Design review: a minibinder for leucine rich repeat containing 20

A phenylalanine near the start of the target chain is the most distinctive residue of this site, a large aromatic side chain in a loop next to a strand and a group of leucines. The target is leucine rich repeat containing 20 from Hominoidea, possibly a single domain of it, and the binder has 65 residues. All structures and binding effects here are computed, and none is measured in a laboratory.

Target sequence: MTTFSQLRELHLEGNFLHRLPSEVSALQHLKAIDLSRNQFQDFPEQLTALPALETINLEENEIVDVPVEKLAAMPALRSINLRFNPLNAEVRVIAPPLIKFDMLMSPEGARAPLP

Starting binder: MSKDSILRITMKIIGPKDEVKSIKELRKELEKFHDGKTVKILEKILKQHDLPDYIEITLVYEVLQ

Predicted starting complex, target first:
């Protein structure tokens, strides 16, 4: 058992990350992750394997597509913030009927406020 | 070759108080987290979390090649 396997929250906002290491999928007790203000272009799919994850913040990234079906199947997920990402139109159409938890999205073309 | 690669990461973790580890132990965990890359921890800051059994740890570190 590693020290990181007991983490409840991981906050990595405001870095220049574009991917997560494979070891993230081992954080079985993780309830919240903040990846806002990074450089993700692909959704970090390791997160969909986390059984306890309740909150995902990906605000202000470069994400175009998300695995809506996998997100909908996550057992503990209650909120995902995808505001200020260039999400494609398909996600905006598919997600509402499938996602039963809070999924935050900006209007198309909206820009994040400057800090 | 790009000169703007990220050298510095700020990570805040929240976990049980009895999981507080030495700098050496945290470096080993971070190296696993970064696919075995060498890590140099620059700062470790501890704060009491609102929940009494938890502690907040802020790590500022570099991922080296």
């Amino acid at each position: 058992m590693t020290t990181f396997s007991q983490l409840r929250e991981l906050h990595l906002e405001g870095n220049f990350l574009h991917r997560l290491p494979s070891e993230v999928s081992a954080l079985q007790h993780l309830k919240a992750i903040d990846l806002s203000r990074n450089q993700f272009q692909d959704f970090p799919e390791q997160l969909t394997a986390l059984p306890a994850l309740e909150t995902i913040n990906l605000e202000e990234n470069e994400i175009v597509d998300v695995p809506v079906e996998k997100l909908a199947a996550m057992p503990a997920l209650r909120s995902i913030n995808l505001r200020f990402n260039p999400l494609n139109a398909e996600v905006r159409v598919i997600a509402p009927p499938l996602i039963k938890f809070d999924m935050l999205m900006s209007p198309e073309g909206a820009r994040a406020p400057l800090p | 070759m790009s000169k703007d690669s990220i050298l510095r990461i700020t990570m805040k973790i929240i976990g049980p108080k009895d999981e507080v580890k030495s700098i050496k132990e945290l470096r080993k965990e971070l190296e696993k987290f970064h696919d075995g890359k060498t890590v140099k921890i620059l700062e470790k800051i501890l704060k009491q979390h609102d929940l009494p059994d938890y502690i907040e740890i802020t790590l500022v570190y570099e991922v080296l090649q």

In the starting model, the binder's first strand pairs with the target strand running from R8 to H11. The binder's first helix lies against the target's F4, with binder F33 also reaching target L10, P21 and V24. Each candidate edits the template, meaning the best design so far, and is compared with it. Edited positions always belong to the binder.

1. The first candidate is T to S at position 10, which is predicted to hurt binding. Both residues, in the binder's first strand, make a backbone hydrogen bond to target N15. The pose shifts, however, bringing binder K32 against target P21 and binder F33 against target L12 and L20. Serine lacks the branching that suits threonine to a strand, so it may hold this segment less firmly. The template keeps T10.

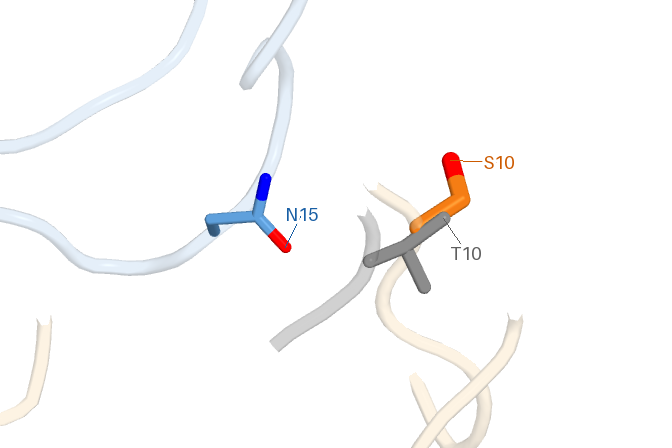
T to S at position 10 beside target N15, with the old side chain gray, the new one orange and target residues blue. The close-ups each come from a single predicted structure, whose polar contacts are dashed; the text goes by what most predictions agree on, which may be fewer bonds.

2. G to S at position 15 and F to Y at position 33 are evaluated together, and the computed call is unfavorable. In the strand, G15 grazes target R8, while S15 finds no lasting partner. In the helix, Y33 keeps target P21 and gains L20 but loses F4, L10 and V24. A hydroxyl may be awkward among these nonpolar residues, though either edit could be responsible. Neither is kept.

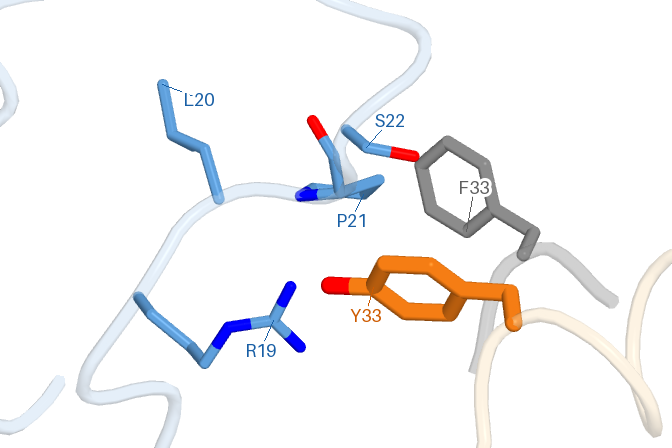
F to Y at position 33 near target R19, L20, P21 and S22, with the old binder laid onto the new pose.

3. With E to T at position 29, the binder's predicted affinity falls. From the helix, E29 spans target T2, T3 and F4, whereas T29 reaches only F4. Binder F33 also loses F4, and new contacts from binder K21 and K32 evidently do not compensate. Threonine is probably too short to cover this loop, and it is a poor helix former. E29 stays.

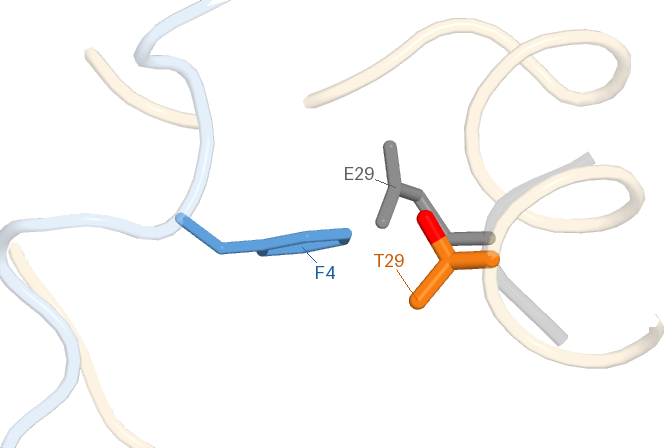
E to T at position 29 beside target F4, with the old binder laid onto the new pose.

4. Consider T to V at position 10, which is predicted to help binding. The backbone hydrogen bond to target N15 persists, and binder K32 picks up target E23. The local contacts do not explain the gain. Valine keeps threonine's branched shape and favors strands strongly, while serine does neither, so strand stability is a reasonable inference from both results. V10 enters the template.

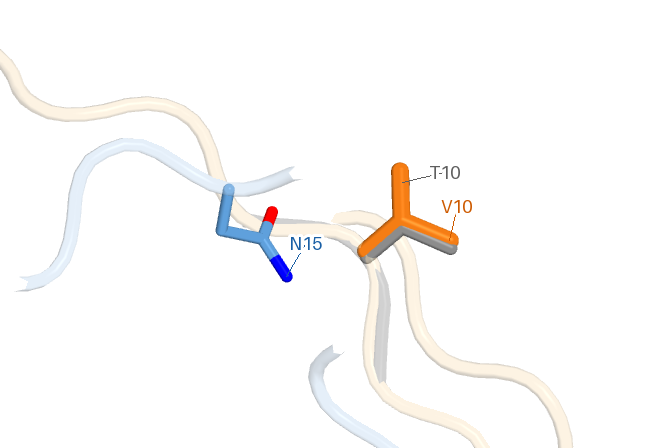
T to V at position 10 beside target N15.

5. I to K at position 9 is assessed next, and the computed verdict is favorable. At this strand position, I9 only brushes target L12, N15 and L17, while K9 rests against N15. A long side chain with a polar tip may suit that polar neighbor better. Changes elsewhere could also contribute: binder I14, K21 and L26 gain target R8, T3 and F4 respectively, while binder E19 and E29 lose hydrogen bonds to the target's opening loop. K9 is carried forward.

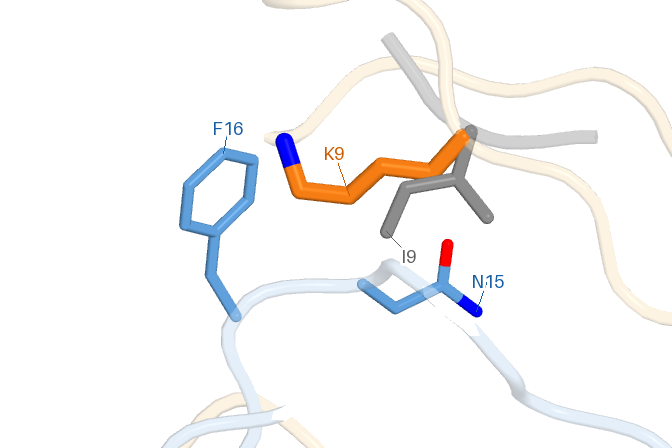
I to K at position 9 near target N15 and F16, with the old binder laid onto the new pose.

6. Through G to I at position 15 and E to L at position 29, the modelled affinity rises. Glycine skims target Q6, L7 and R8, whereas I15 settles against L7. L29 gives up glutamate's hydrogen bond to target T3 and lies against M1 and F4. Binder E25 also gains F4 as binder M11 loses it. Both edits put nonpolar side chains against nonpolar partners, a plausible source of the gain, but their shares cannot be separated. Both join the template.

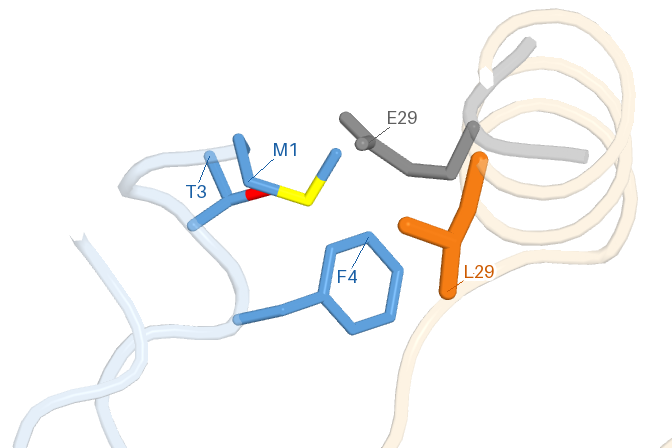
E to L at position 29 among target M1, T3 and F4.

7. Take K to N at position 9 with D to H at position 35, a pair predicted to leave binding about the same. N9 stays against target N15 and adds a hydrogen bond to it. In the loop after the helix, D35's hydrogen bond to target H18 gives way to bonds from H35 to the backbone and side chain of target R19. These polar groups may be merely replacing bonds to water, or the edits may offset each other. The template is unchanged.

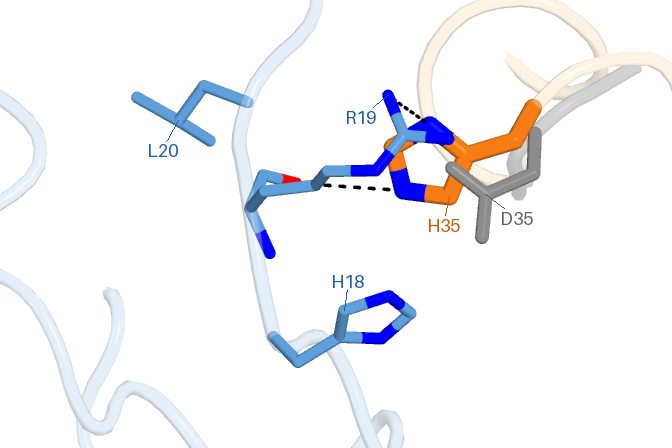
D to H at position 35 near target H18, R19 and L20.

8. K to D at position 21 and L to Q at position 26 are evaluated together, and the predicted effect is unfavorable. Loop residue K21 hydrogen bonds to the backbone of target T3 and leans on F4, and the shorter, acidic D21 holds neither contact. In the helix, Q26 still meets F4, as leucine does. The contacts point to position 21, although the pairing leaves that unproven. Both edits are dropped.

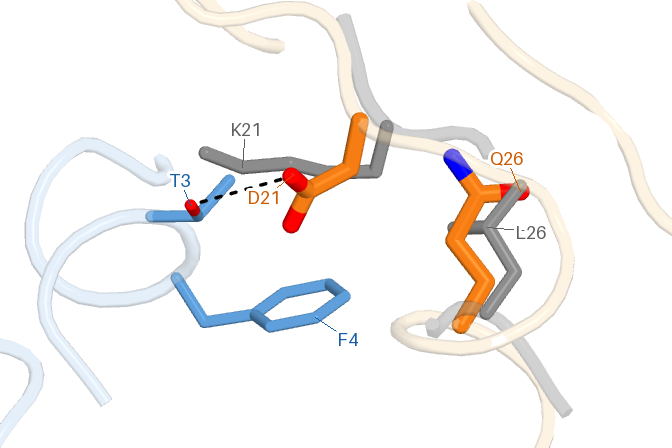
K to D at position 21 and L to Q at position 26 near target T3 and F4.

9. With H to W at position 34, predicted affinity holds steady. This loop histidine touches target L17, and the larger tryptophan extends to N15 as well. Meanwhile, binder D35 loses its hydrogen bond to target H18, which may cancel any benefit from the added surface. H34 remains.

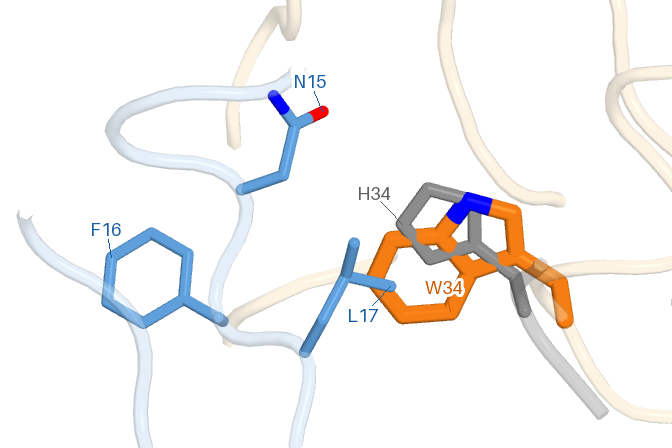
H to W at position 34 near target N15, F16 and L17.

10. Consider H to R at position 49, which makes little difference to computed binding. H49 sits in a loop and is only just within reach of target E9. Arginine could in principle pair with that acid, but it forms no stable contact with the target. The position appears peripheral, and H49 stays.

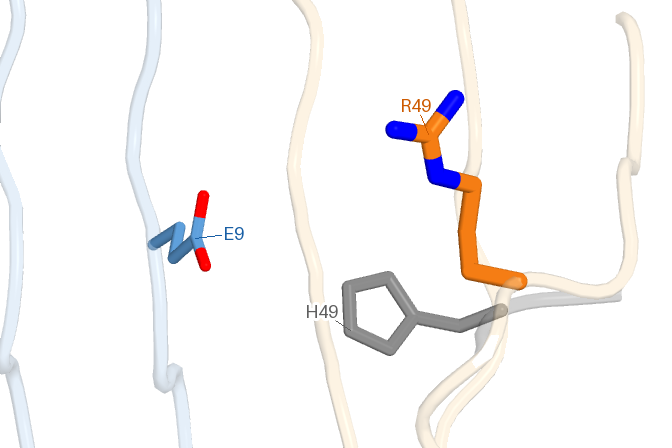
H to R at position 49 near target E9.

11. K to R at position 32 is evaluated, and the computed call is neutral. Both helix residues form a salt bridge with target E23 and touch P21. Arginine lies more fully against E23 but loses M1, which looks like an even exchange between similar side chains. The template keeps K32.

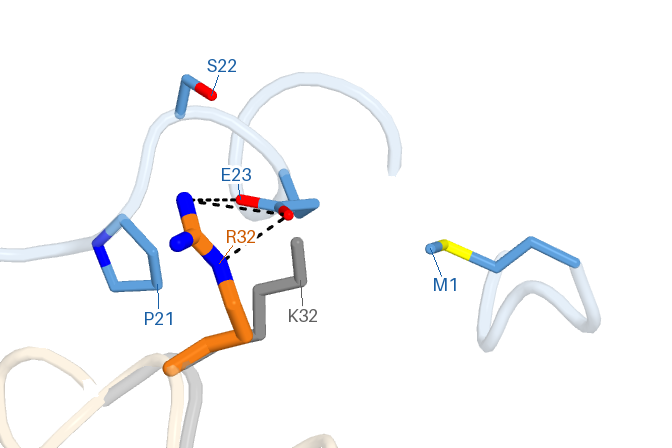
K to R at position 32 among target M1, P21, S22 and E23.

12. Through K to E at position 32 and H to W at position 34, the binder is modified again, and its predicted affinity holds steady. E32 loses the salt bridge and target P21, placing a negative charge near target E23, but it hydrogen bonds to the backbone of M1. W34 again adds target N15, with the same loss of the bond between binder D35 and target H18. Since W34 alone is neutral, the salt bridge seems dispensable, perhaps because the new hydrogen bond compensates. Neither edit is adopted.

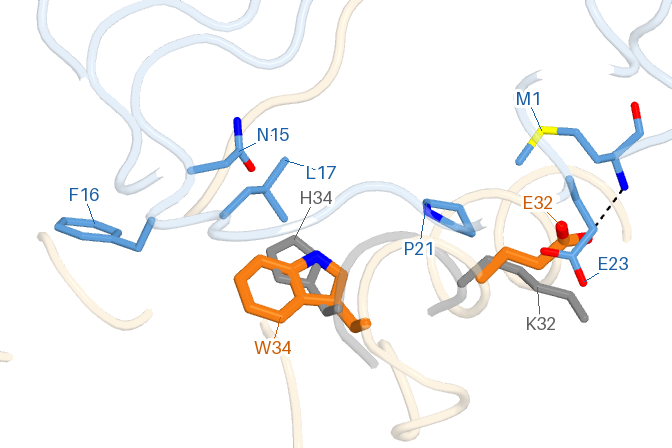
K to E at position 32 and H to W at position 34 near target M1, N15, L17, P21 and E23.

13. Take L to M at position 26, which is predicted to leave binding much as it is. Both helix side chains lie against target F4, and flexible, nonpolar methionine appears to do the same job as leucine. L26 stays.

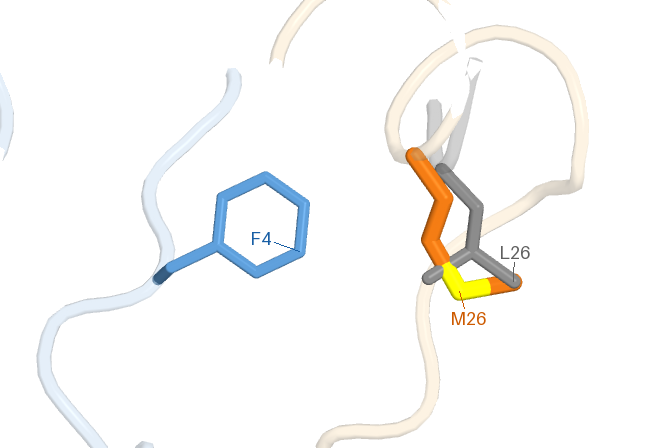
L to M at position 26 beside target F4.

14. L to K at position 26 is assessed, and the computed verdict is neutral. Lysine also rests on target F4, presumably through its hydrocarbon stem. This tolerance of a charge adds to the suspicion that position 21 drives the loss in candidate 8, though glutamine is never tested alone. The template keeps L26.

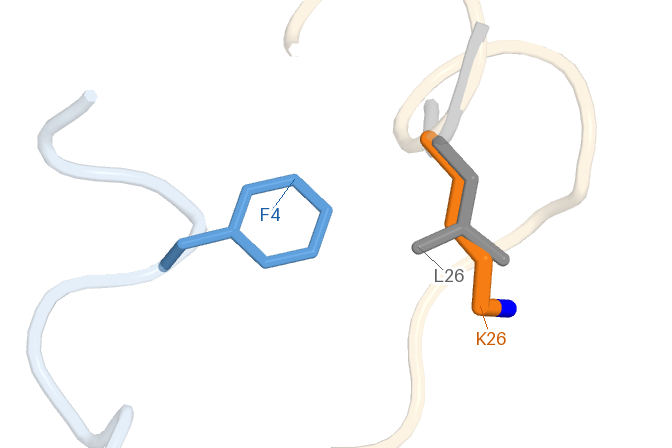
L to K at position 26 beside target F4.

15. With I to T at position 15 and F to Y at position 33, modelled affinity falls. T15 keeps target L7 and adds F4. Y33 retains target L10, L12, L20, P21 and V24 but loses L17. The opening loop also changes partners: binder I13 and E19 gain contacts there, while K21 loses its bond to target T3, E25 loses F4 and L29 loses M1. As in candidate 2, both edits bring hydroxyls to a largely nonpolar surface, and neither can be singled out. Both are dropped.

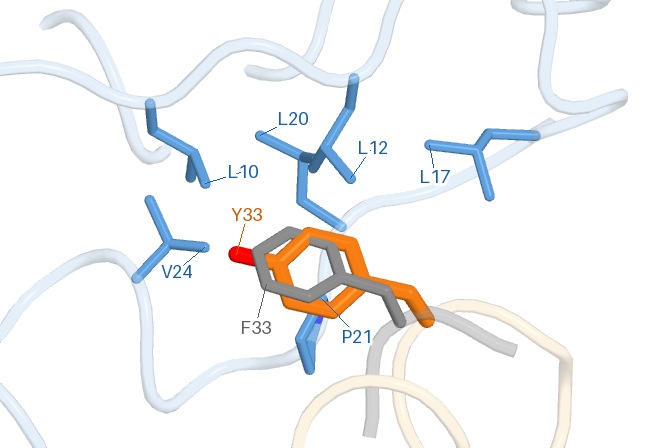
F to Y at position 33 among target L10, L12, L17, L20, P21 and V24.

16. Consider Y to L at position 54, which is predicted to change binding little. From the binder's third strand, Y54 lies against target R8, which leucine hardly reaches. Binder L51 also loses R8, but binder P16 gains it, perhaps making up the difference. Y54 is retained.

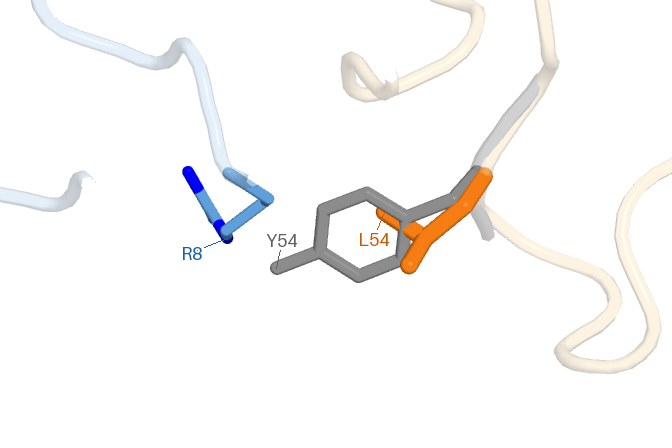
Y to L at position 54 beside target R8.

The best design overall is candidate 6, which carries K9, V10, I15 and L29. It is predicted to bind far better than the starting design, and its interface is modelled with confidence.

Final binder: MSKDSILRKVMKIIIPKDEVKSIKELRKLLEKFHDGKTVKILEKILKQHDLPDYIEITLVYEVLQ

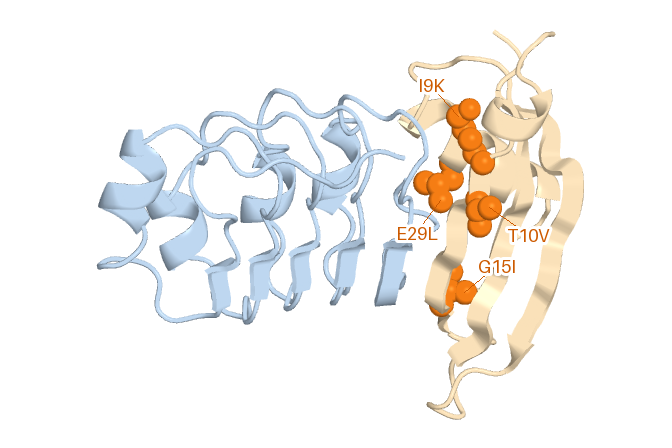
The whole final complex, with the target pale blue, the binder pale orange and side chains that differ from the start as orange spheres.

For this target, the predictions favor a paired strand with nonpolar cover beside it. Binder K12 and I14 make backbone hydrogen bonds with target H11, R8 and E9, while M11 meets target L10 and L12, and I13 and I15 meet L7. Position 10 does best with branched valine, and position 9 does better with lysine than isoleucine beside target N15.

Around target F4, the models favor long side chains with hydrocarbon to offer: leucine at 29, leucine, methionine or lysine at 26, and lysine at 21, which also reaches the T3 backbone. Binder F33 is best left in the target patch of L10, L12, L17, L20, P21 and V24. The edits tried at 32, 34, 35, 49 and 54 bring no predicted gain, even where they add hydrogen bonds or bulk.

The predictions argue against serine at 10 and threonine at 29. On the weaker evidence of paired edits, they also discourage aspartate at 21, serine or threonine at 15, and tyrosine at 33.